Researcher: The target is glutaredoxin from unclassified Demerecviridae.

Target sequence: MSYFILGFETGCKPCNQLKELCSKLVVPYTFINAKEAGNETGILLKKIVKELPDEEQVVPALFKKLDSGNFVLVGTGINRNSLYLMEHYA

Starting nanobody sequence: EVKLVESGGGLVQPGGSLRLSCAASGFTFSIAWMGWYRQTPGKQRDLVADIDSGGGTYYGDSVKGRFTISRDNTKNTVYLQMNSLKPEDTAVYYCAALMQTELYRWYWGQGTQVTVSS

Predicted starting complex, target first:
Amino acid sequence: MSYFILGFETGCKPCNQLKELCSKLVVPYTFINAKEAGNETGILLKKIVKELPDEEQVVPALFKKLDSGNFVLVGTGINRNSLYLMEHYA
Amino acid sequence: EVKLVESGGGLVQPGGSLRLSCAASGFTFSIAWMGWYRQTPGKQRDLVADIDSGGGTYYGDSVKGRFTISRDNTKNTVYLQMNSLKPEDTAVYYCAALMQTELYRWYWGQGTQVTVSS
Repeated sequence: MSYFILGFETGCKPCNQLKELCSKLVVPYTFINAKEAGNETGILLKKIVKELPDEEQVVPALFKKLDSGNFVLVGTGINRNSLYLMEHYA
Repeated sequence: EVKLVESGGGLVQPGGSLRLSCAASGFTFSIAWMGWYRQTPGKQRDLVADIDSGGGTYYGDSVKGRFTISRDNTKNTVYLQMNSLKPEDTAVYYCAALMQTELYRWYWGQGTQVTVSS
């Protein structure tokens, strides 16, 4: 099981906050640039996010990649994802 | 206010062509990811094509070789050239944008209908 963050490489304070929290908690993650066309992982992760209600379709989005290779959404936005990480790794 | 306005949809015969446009305002267009999605009733929106700020592109398998996405940063407009249209391409086509705003979210247009039928 591994973590993936879908977000913006630049100009996204909540994206940076989530990366910093993962680093502080020693939670490894792969960062996926949501603004990059043609990234196969990014396409899959965006498909999951676009199935949410429009108001929940935000970055950063945190995912677990299961051993099966499937992705499960943890949450969107800094607040939900920070609560998750603090609850499980703090 | 972010605004995306699609145009160019309509009724076309199989084998025909259409060019969709999406005029964008309320954000810095040149740094945005732009995409075209399509949706049939009762189904999820599917990615048709996207283009990033550096000009990188992606196409869904069902449209590769037939559709071309492009952008004109001087007109804040993204285009979808659709050739060799098939009945299976019938859908509402949505323009989408992802860029830095106050909310860091996807923005959607209202959609334009494309109908491919005899």

Modeller: All the structures and binding effects discussed here are computed predictions, not measurements.

Researcher: Numbering each chain sequentially, what does Asp50Ile in the binder's CDR2 do?

Modeller: It scores far below the starting design. Asp50 rests against target Ala37, and with isoleucine no reliable binding arrangement emerges. A branched, nonpolar side chain may suit this spot poorly.

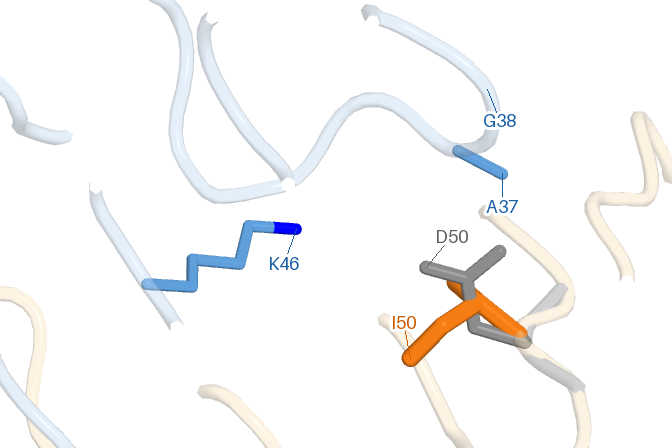
Asp50Ile is overlaid on the earlier pose near target Ala37, Gly38 and Lys46, with the old side chain gray, the new one orange and target residues blue. Here and below, any dashes link polar atoms that lie close in one sampled model; a bond that most other predictions lack is treated as absent in the text.

Researcher: What about Gly56Pro/Tyr104Trp, in CDR2 and CDR3?

Modeller: Predicted affinity is much lower. In the starting binder, Gly56 grazes target Ala37, while Tyr104 lies against target Phe8, Cys12 and Pro14. The variant cannot be placed with confidence. Proline restricts the backbone and tryptophan adds bulk, and either could be responsible.

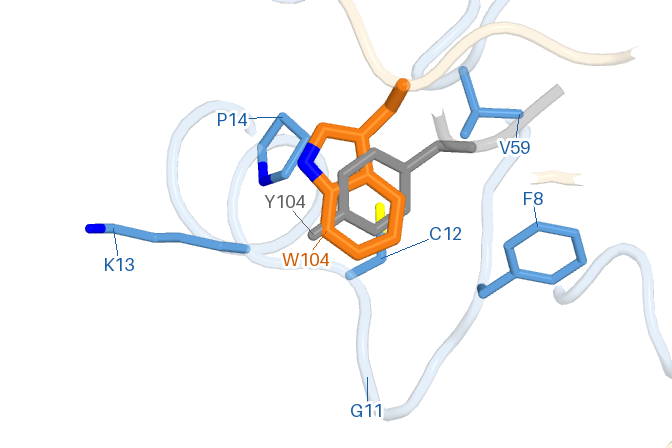
Tyr104Trp is shown with target Phe8, Cys12, Pro14 and Val59.

Researcher: And Tyr104Asn alone?

Modeller: The predicted effect is positive, making this the current lead. Asn104 gives up the ring's contacts with target Cys12 and Pro14, but still touches Phe8 and keeps the backbone hydrogen bond to Val59. The lost contacts don't explain the gain, though a compact side chain may settle more easily between these target loops.

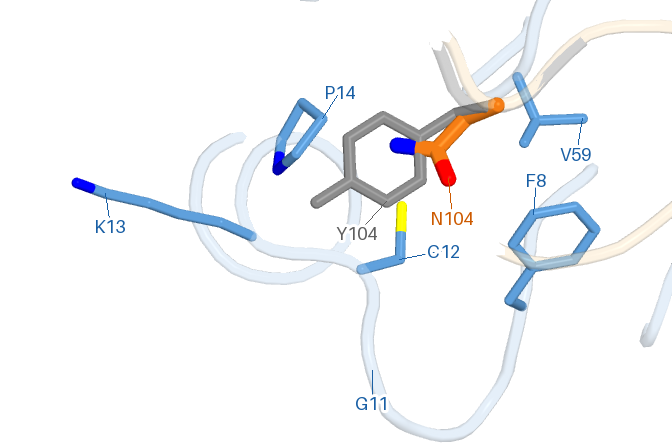
Tyr104Asn appears beside target Phe8, Cys12, Pro14 and Val59.

Researcher: How does adding Ser53Asp in CDR2 fare?

Modeller: The modelled interaction gets much weaker. Ser53 has no consistent contact with the target, and the aspartate design has no dependable pose, so the cause is unclear.

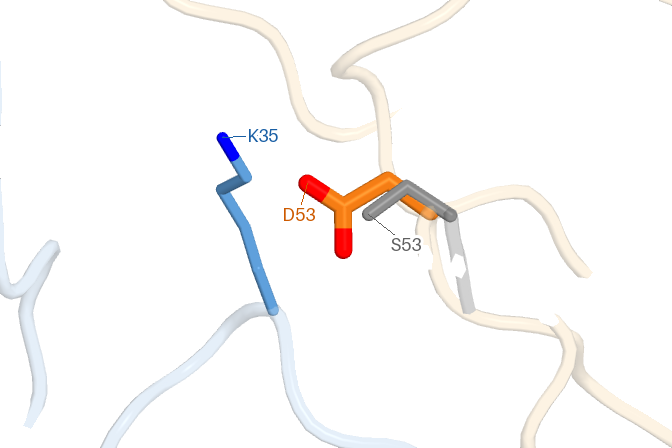
Ser53Asp is drawn with target Lys35.

Researcher: Back in CDR3, what happens with Asn104Gln?

Modeller: That design scores far below the current lead. Its placement is too uncertain to say whether asparagine's contacts with target Phe8 and Val59 survive. Glutamine carries the same amide one carbon farther out, which suggests that reach and shape matter here, beyond polarity alone.

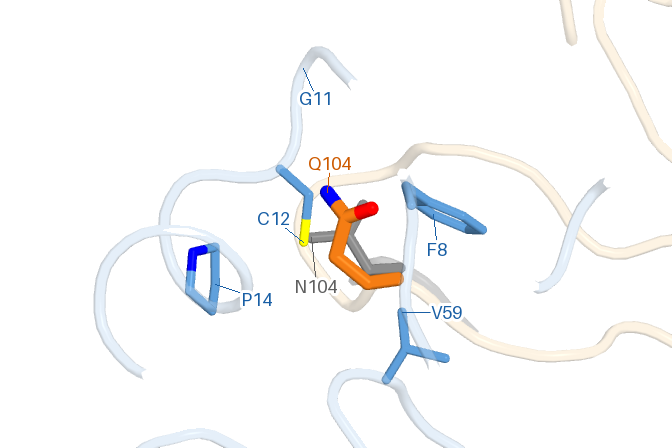
Asn104Gln is shown near target Phe8, Cys12, Pro14 and Val59.

Researcher: What does Met99Ile, also in CDR3, do?

Modeller: Its predicted effect on the current lead is strongly negative. Met99 only brushes target Phe8 and Lys35, and isoleucine keeps just the light touch on Phe8. So small a contact change hardly accounts for the drop.

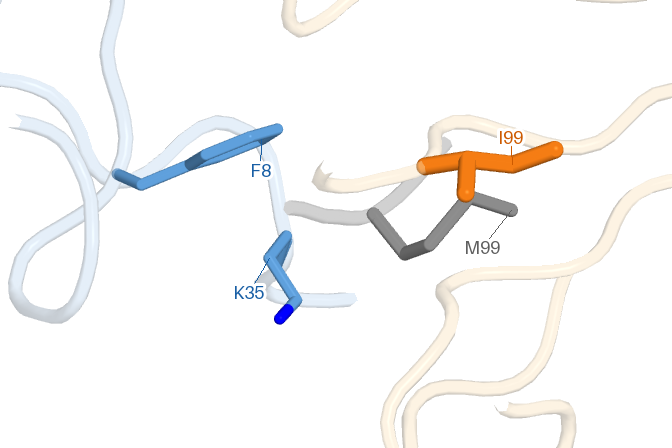
Met99Ile appears with target Phe8 and Lys35.

Researcher: And Thr101Asp, farther along that loop?

Modeller: Predicted affinity is lower. Neither residue makes steady contact with the target. Elsewhere, binder Asn104 gains packing on target Val59, and binder Trp106 on target Lys50 and Val58, while binder Gln100 loses its packing on target Gly11. The loop may shift, but these mixed changes give no clear explanation.

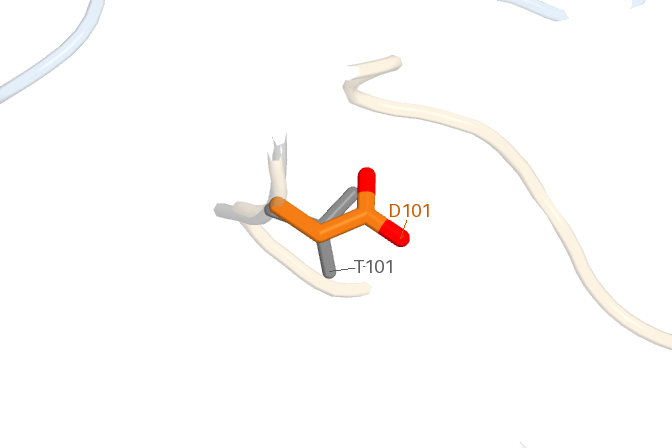
Thr101Asp is shown with no target residue close enough to draw.

Researcher: How about its neighbour, with Gln100Arg?

Modeller: The modelled interaction becomes far weaker. Gln100 fits against target Phe8 and Gly11 and hydrogen-bonds to Lys35 and the backbone of Thr10. Arginine yields no trustworthy pose. Its longer, positive side chain cannot accept a hydrogen bond as glutamine's does, and is plausibly unwelcome beside the target's lysine.

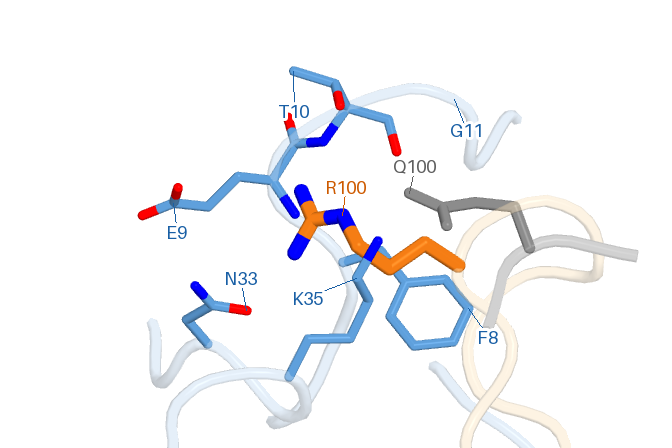
Gln100Arg is overlaid on the earlier pose near target Phe8, Thr10, Gly11 and Lys35.

Researcher: What comes of Trp33Ala/Ser53Asp, spanning CDR1 and CDR2?

Modeller: It scores above the current lead and replaces it. Ala33 still touches target Lys35, as tryptophan does, and the previously unengaged position 53 now forms a salt bridge with that lysine. Binder Tyr37 gains a hydrogen bond to target Lys50, and binder Tyr58 and Trp106 gain packing on target Ala37 and Lys50 respectively, though binder Gln100 loses its packing on target Gly11.

Since Ser53Asp alone scores so poorly, removing the bulky ring may give the aspartate and lysine room to pair. Trp33Ala's effect on its own is unknown.

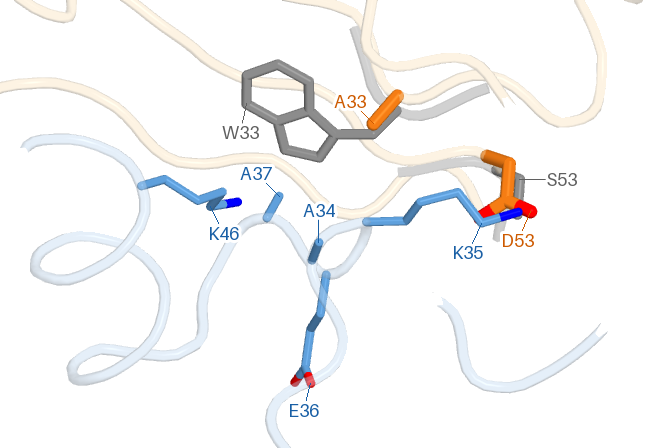
Trp33Ala/Ser53Asp is drawn with target Ala34, Lys35, Glu36, Ala37 and Lys46.

Researcher: From there, what does Leu98Ile/Gln100Phe do in CDR3?

Modeller: Predicted affinity is far lower. In the current lead, Leu98 sits against target Phe8 and Ala34, and Gln100 hydrogen-bonds to target Thr10 and Lys35. Phenylalanine's side chain cannot make those bonds, and isoleucine branches differently from leucine. With both changed and the complex poorly defined, their effects cannot be separated.

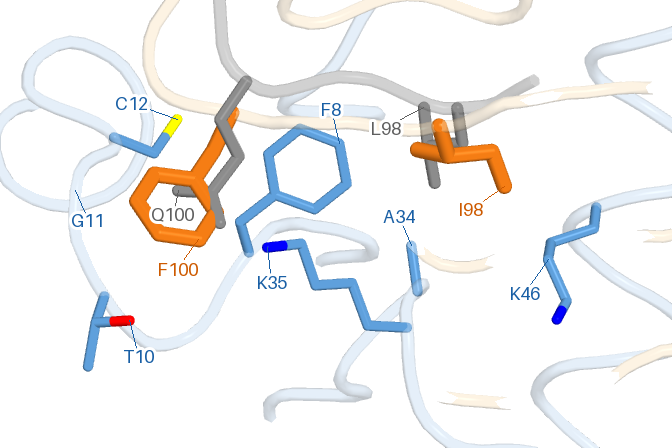
Leu98Ile/Gln100Phe appears among target Phe8, Thr10, Ala34 and Lys35.

Researcher: And Tyr58Phe/Gln100Tyr, in CDR2 and CDR3?

Modeller: The predicted effect is strongly negative, with no convincing pose. Binder Tyr58 covers target Ala37, Gly38 and Ile43, and phenylalanine removes its hydroxyl. Losing Gln100's amide is a plausible cause, consistent with the other replacements there, but Tyr58Phe may contribute too.

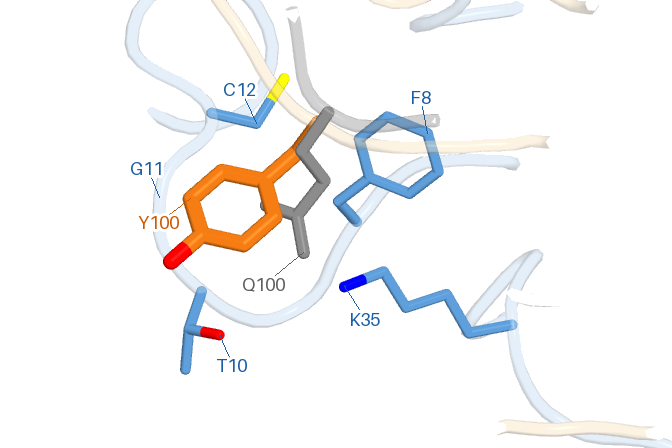
Gln100Tyr is shown beside target Phe8, Thr10, Gly11 and Lys35.

Researcher: How does Trp106Tyr in CDR3 compare?

Modeller: It scores far below the current lead. Tyrosine retains tryptophan's packing against target Lys46, Val49, Lys50 and Gln57, plus the backbone hydrogen bond to Gln57, but no longer reaches Val59. The salt bridge from binder framework Arg45 to target Asp54 also disappears. The larger indole probably fills the space between the target's helix and loop better.

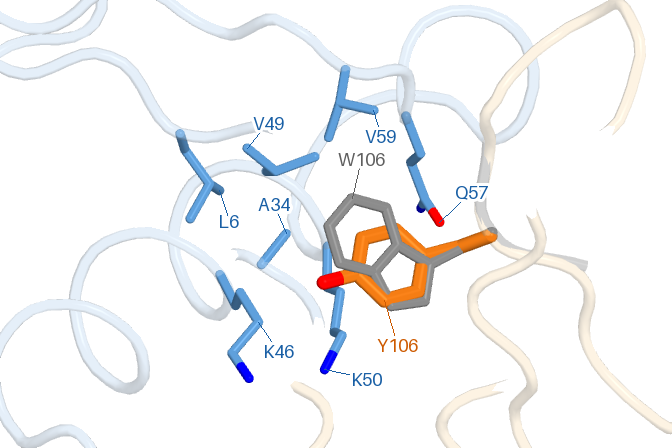
Trp106Tyr is drawn with target Lys46, Val49, Lys50, Gln57 and Val59.

Researcher: What about Ala33Ser/Leu103Arg, in CDR1 and CDR3?

Modeller: The modelled interaction gets weaker. Serine keeps alanine's contact with target Lys35 and adds a hydrogen bond to its backbone. Arg103 skims target Val58, whereas leucine has no steady partner. These added contacts don't explain the decline, and neither mutation can be singled out.

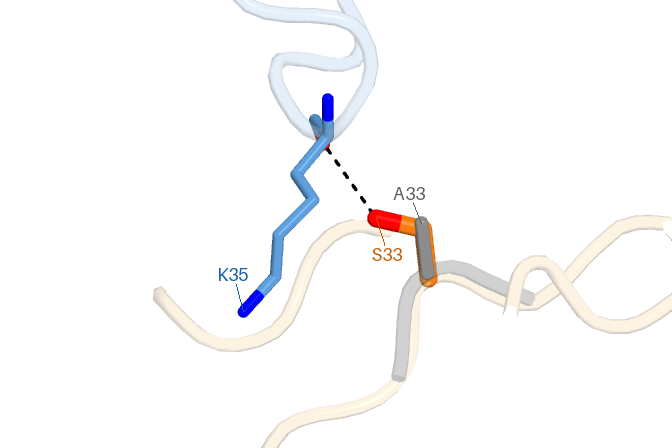
Ala33Ser appears next to target Lys35.

Researcher: In the same two loops, what does Ala33Trp/Asn104Phe give?

Modeller: Much lower predicted affinity. Large rings replace Ala33, which touches target Lys35, and Asn104, which meets target Phe8 and Val59, and the binder's position becomes uncertain. This restores the unfavorable pairing of Trp33 with Asp53, although the phenylalanine could also be costly.

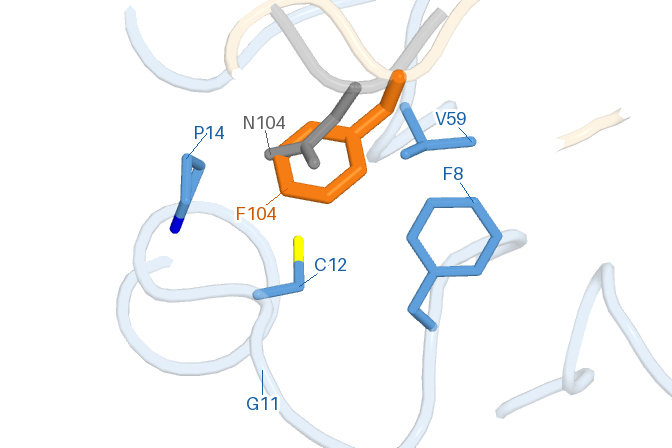
Asn104Phe is shown with target Phe8, Cys12, Pro14 and Val59.

Researcher: And Asp53Gln in CDR2?

Modeller: The predicted effect is negative. Aspartate's salt bridge with target Lys35 gives way to a glancing contact, although binder Gln100 gains a hydrogen bond to the backbone of target Gly11. This supports a role for the negative charge at position 53 when alanine occupies position 33.

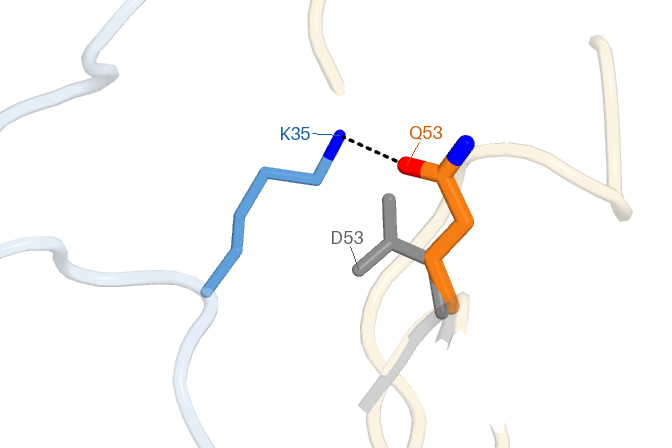
Asp53Gln is drawn beside target Lys35.

Researcher: What does Met99Ile in CDR3 do on the current lead, with Ala33 and Asp53 present?

Modeller: Predicted affinity is higher, and this design becomes the current lead. Both methionine and isoleucine only brush target Phe8, but the binder's neighbouring Gln100 gains a hydrogen bond to the backbone of target Gly11. That bond also appears with Asp53Gln, so it is no guarantee of improvement. Isoleucine may help shape the loop, in a way that depends on its surroundings, since the same mutation is strongly unfavorable without Trp33Ala/Ser53Asp.

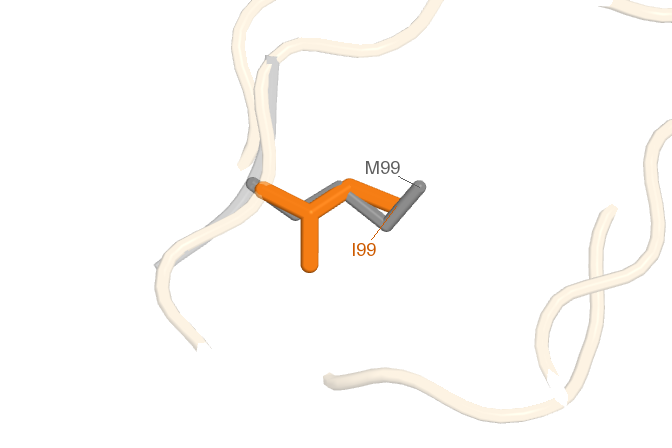
Met99Ile is shown with no target residue near enough to draw.

Researcher: How does Ala33Ser/Asn104Phe, in CDR1 and CDR3, fare?

Modeller: The modelled interaction gets much weaker. Ser33 again adds a hydrogen bond to the backbone of target Lys35. Phe104 keeps asparagine's contacts with target Phe8 and Val59 and also reaches Cys12 and Pro14, like the original tyrosine. The extra contacts don't explain the loss. It fits a preference for asparagine over a ring, but serine may share the cost.

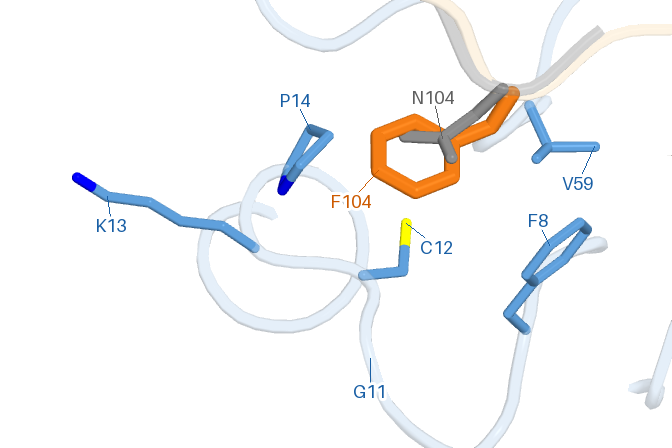
Asn104Phe appears among target Phe8, Cys12, Pro14 and Val59.

Researcher: Which design ranks highest overall?

Modeller: The one carrying Trp33Ala/Ser53Asp/Met99Ile/Tyr104Asn. It scores far above the start and has a confidently predicted interface.

Its sequence is: EVKLVESGGGLVQPGGSLRLSCAASGFTFSIAAMGWYRQTPGKQRDLVADIDDGGGTYYGDSVKGRFTISRDNTKNTVYLQMNSLKPEDTAVYYCAALIQTELNRWYWGQGTQVTVSS

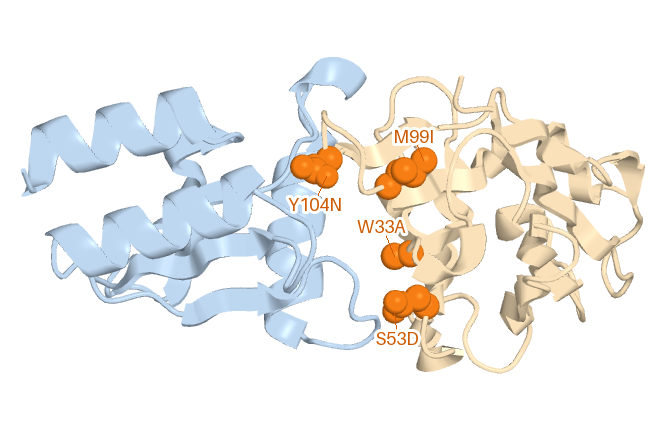
The whole final complex is shown with the target pale blue, the binder pale orange and the side chains that differ from the start as orange spheres.

Researcher: What does this target want from a binder?

Modeller: Around target Lys35, the predictions favor a small alanine at binder position 33 together with a negatively charged aspartate at 53. Beside target Phe8, they favor glutamine at 100, hydrogen-bonding to target Lys35 and the backbone of Thr10 and Gly11, and a compact asparagine at 104, whose backbone pairs with target Val59. Position 106 does better with tryptophan's broad ring, spanning from the target's helix to Val59. Isoleucine at 99 is favored only with the Ala33 and Asp53 pair in place.

The modelled interface also draws on binder Asp52 and Tyr58 near target Ala37, binder Leu98 on target Phe8, and binder Tyr37, Arg45, Arg105 and Trp108 around target Lys50 and Asp54, though no design isolates their roles.

The predictions argue against isoleucine at 50, Trp33 combined with Asp53, arginine at 100, aspartate at 101, glutamine or tyrosine at 104, and tyrosine at 106. Rings at 100, other rings at 104 and serine at 33 also look unfavorable, but that evidence comes from paired mutations. Overall, they favor side chains matched in size and charge to their neighbours over those that simply touch more of the target.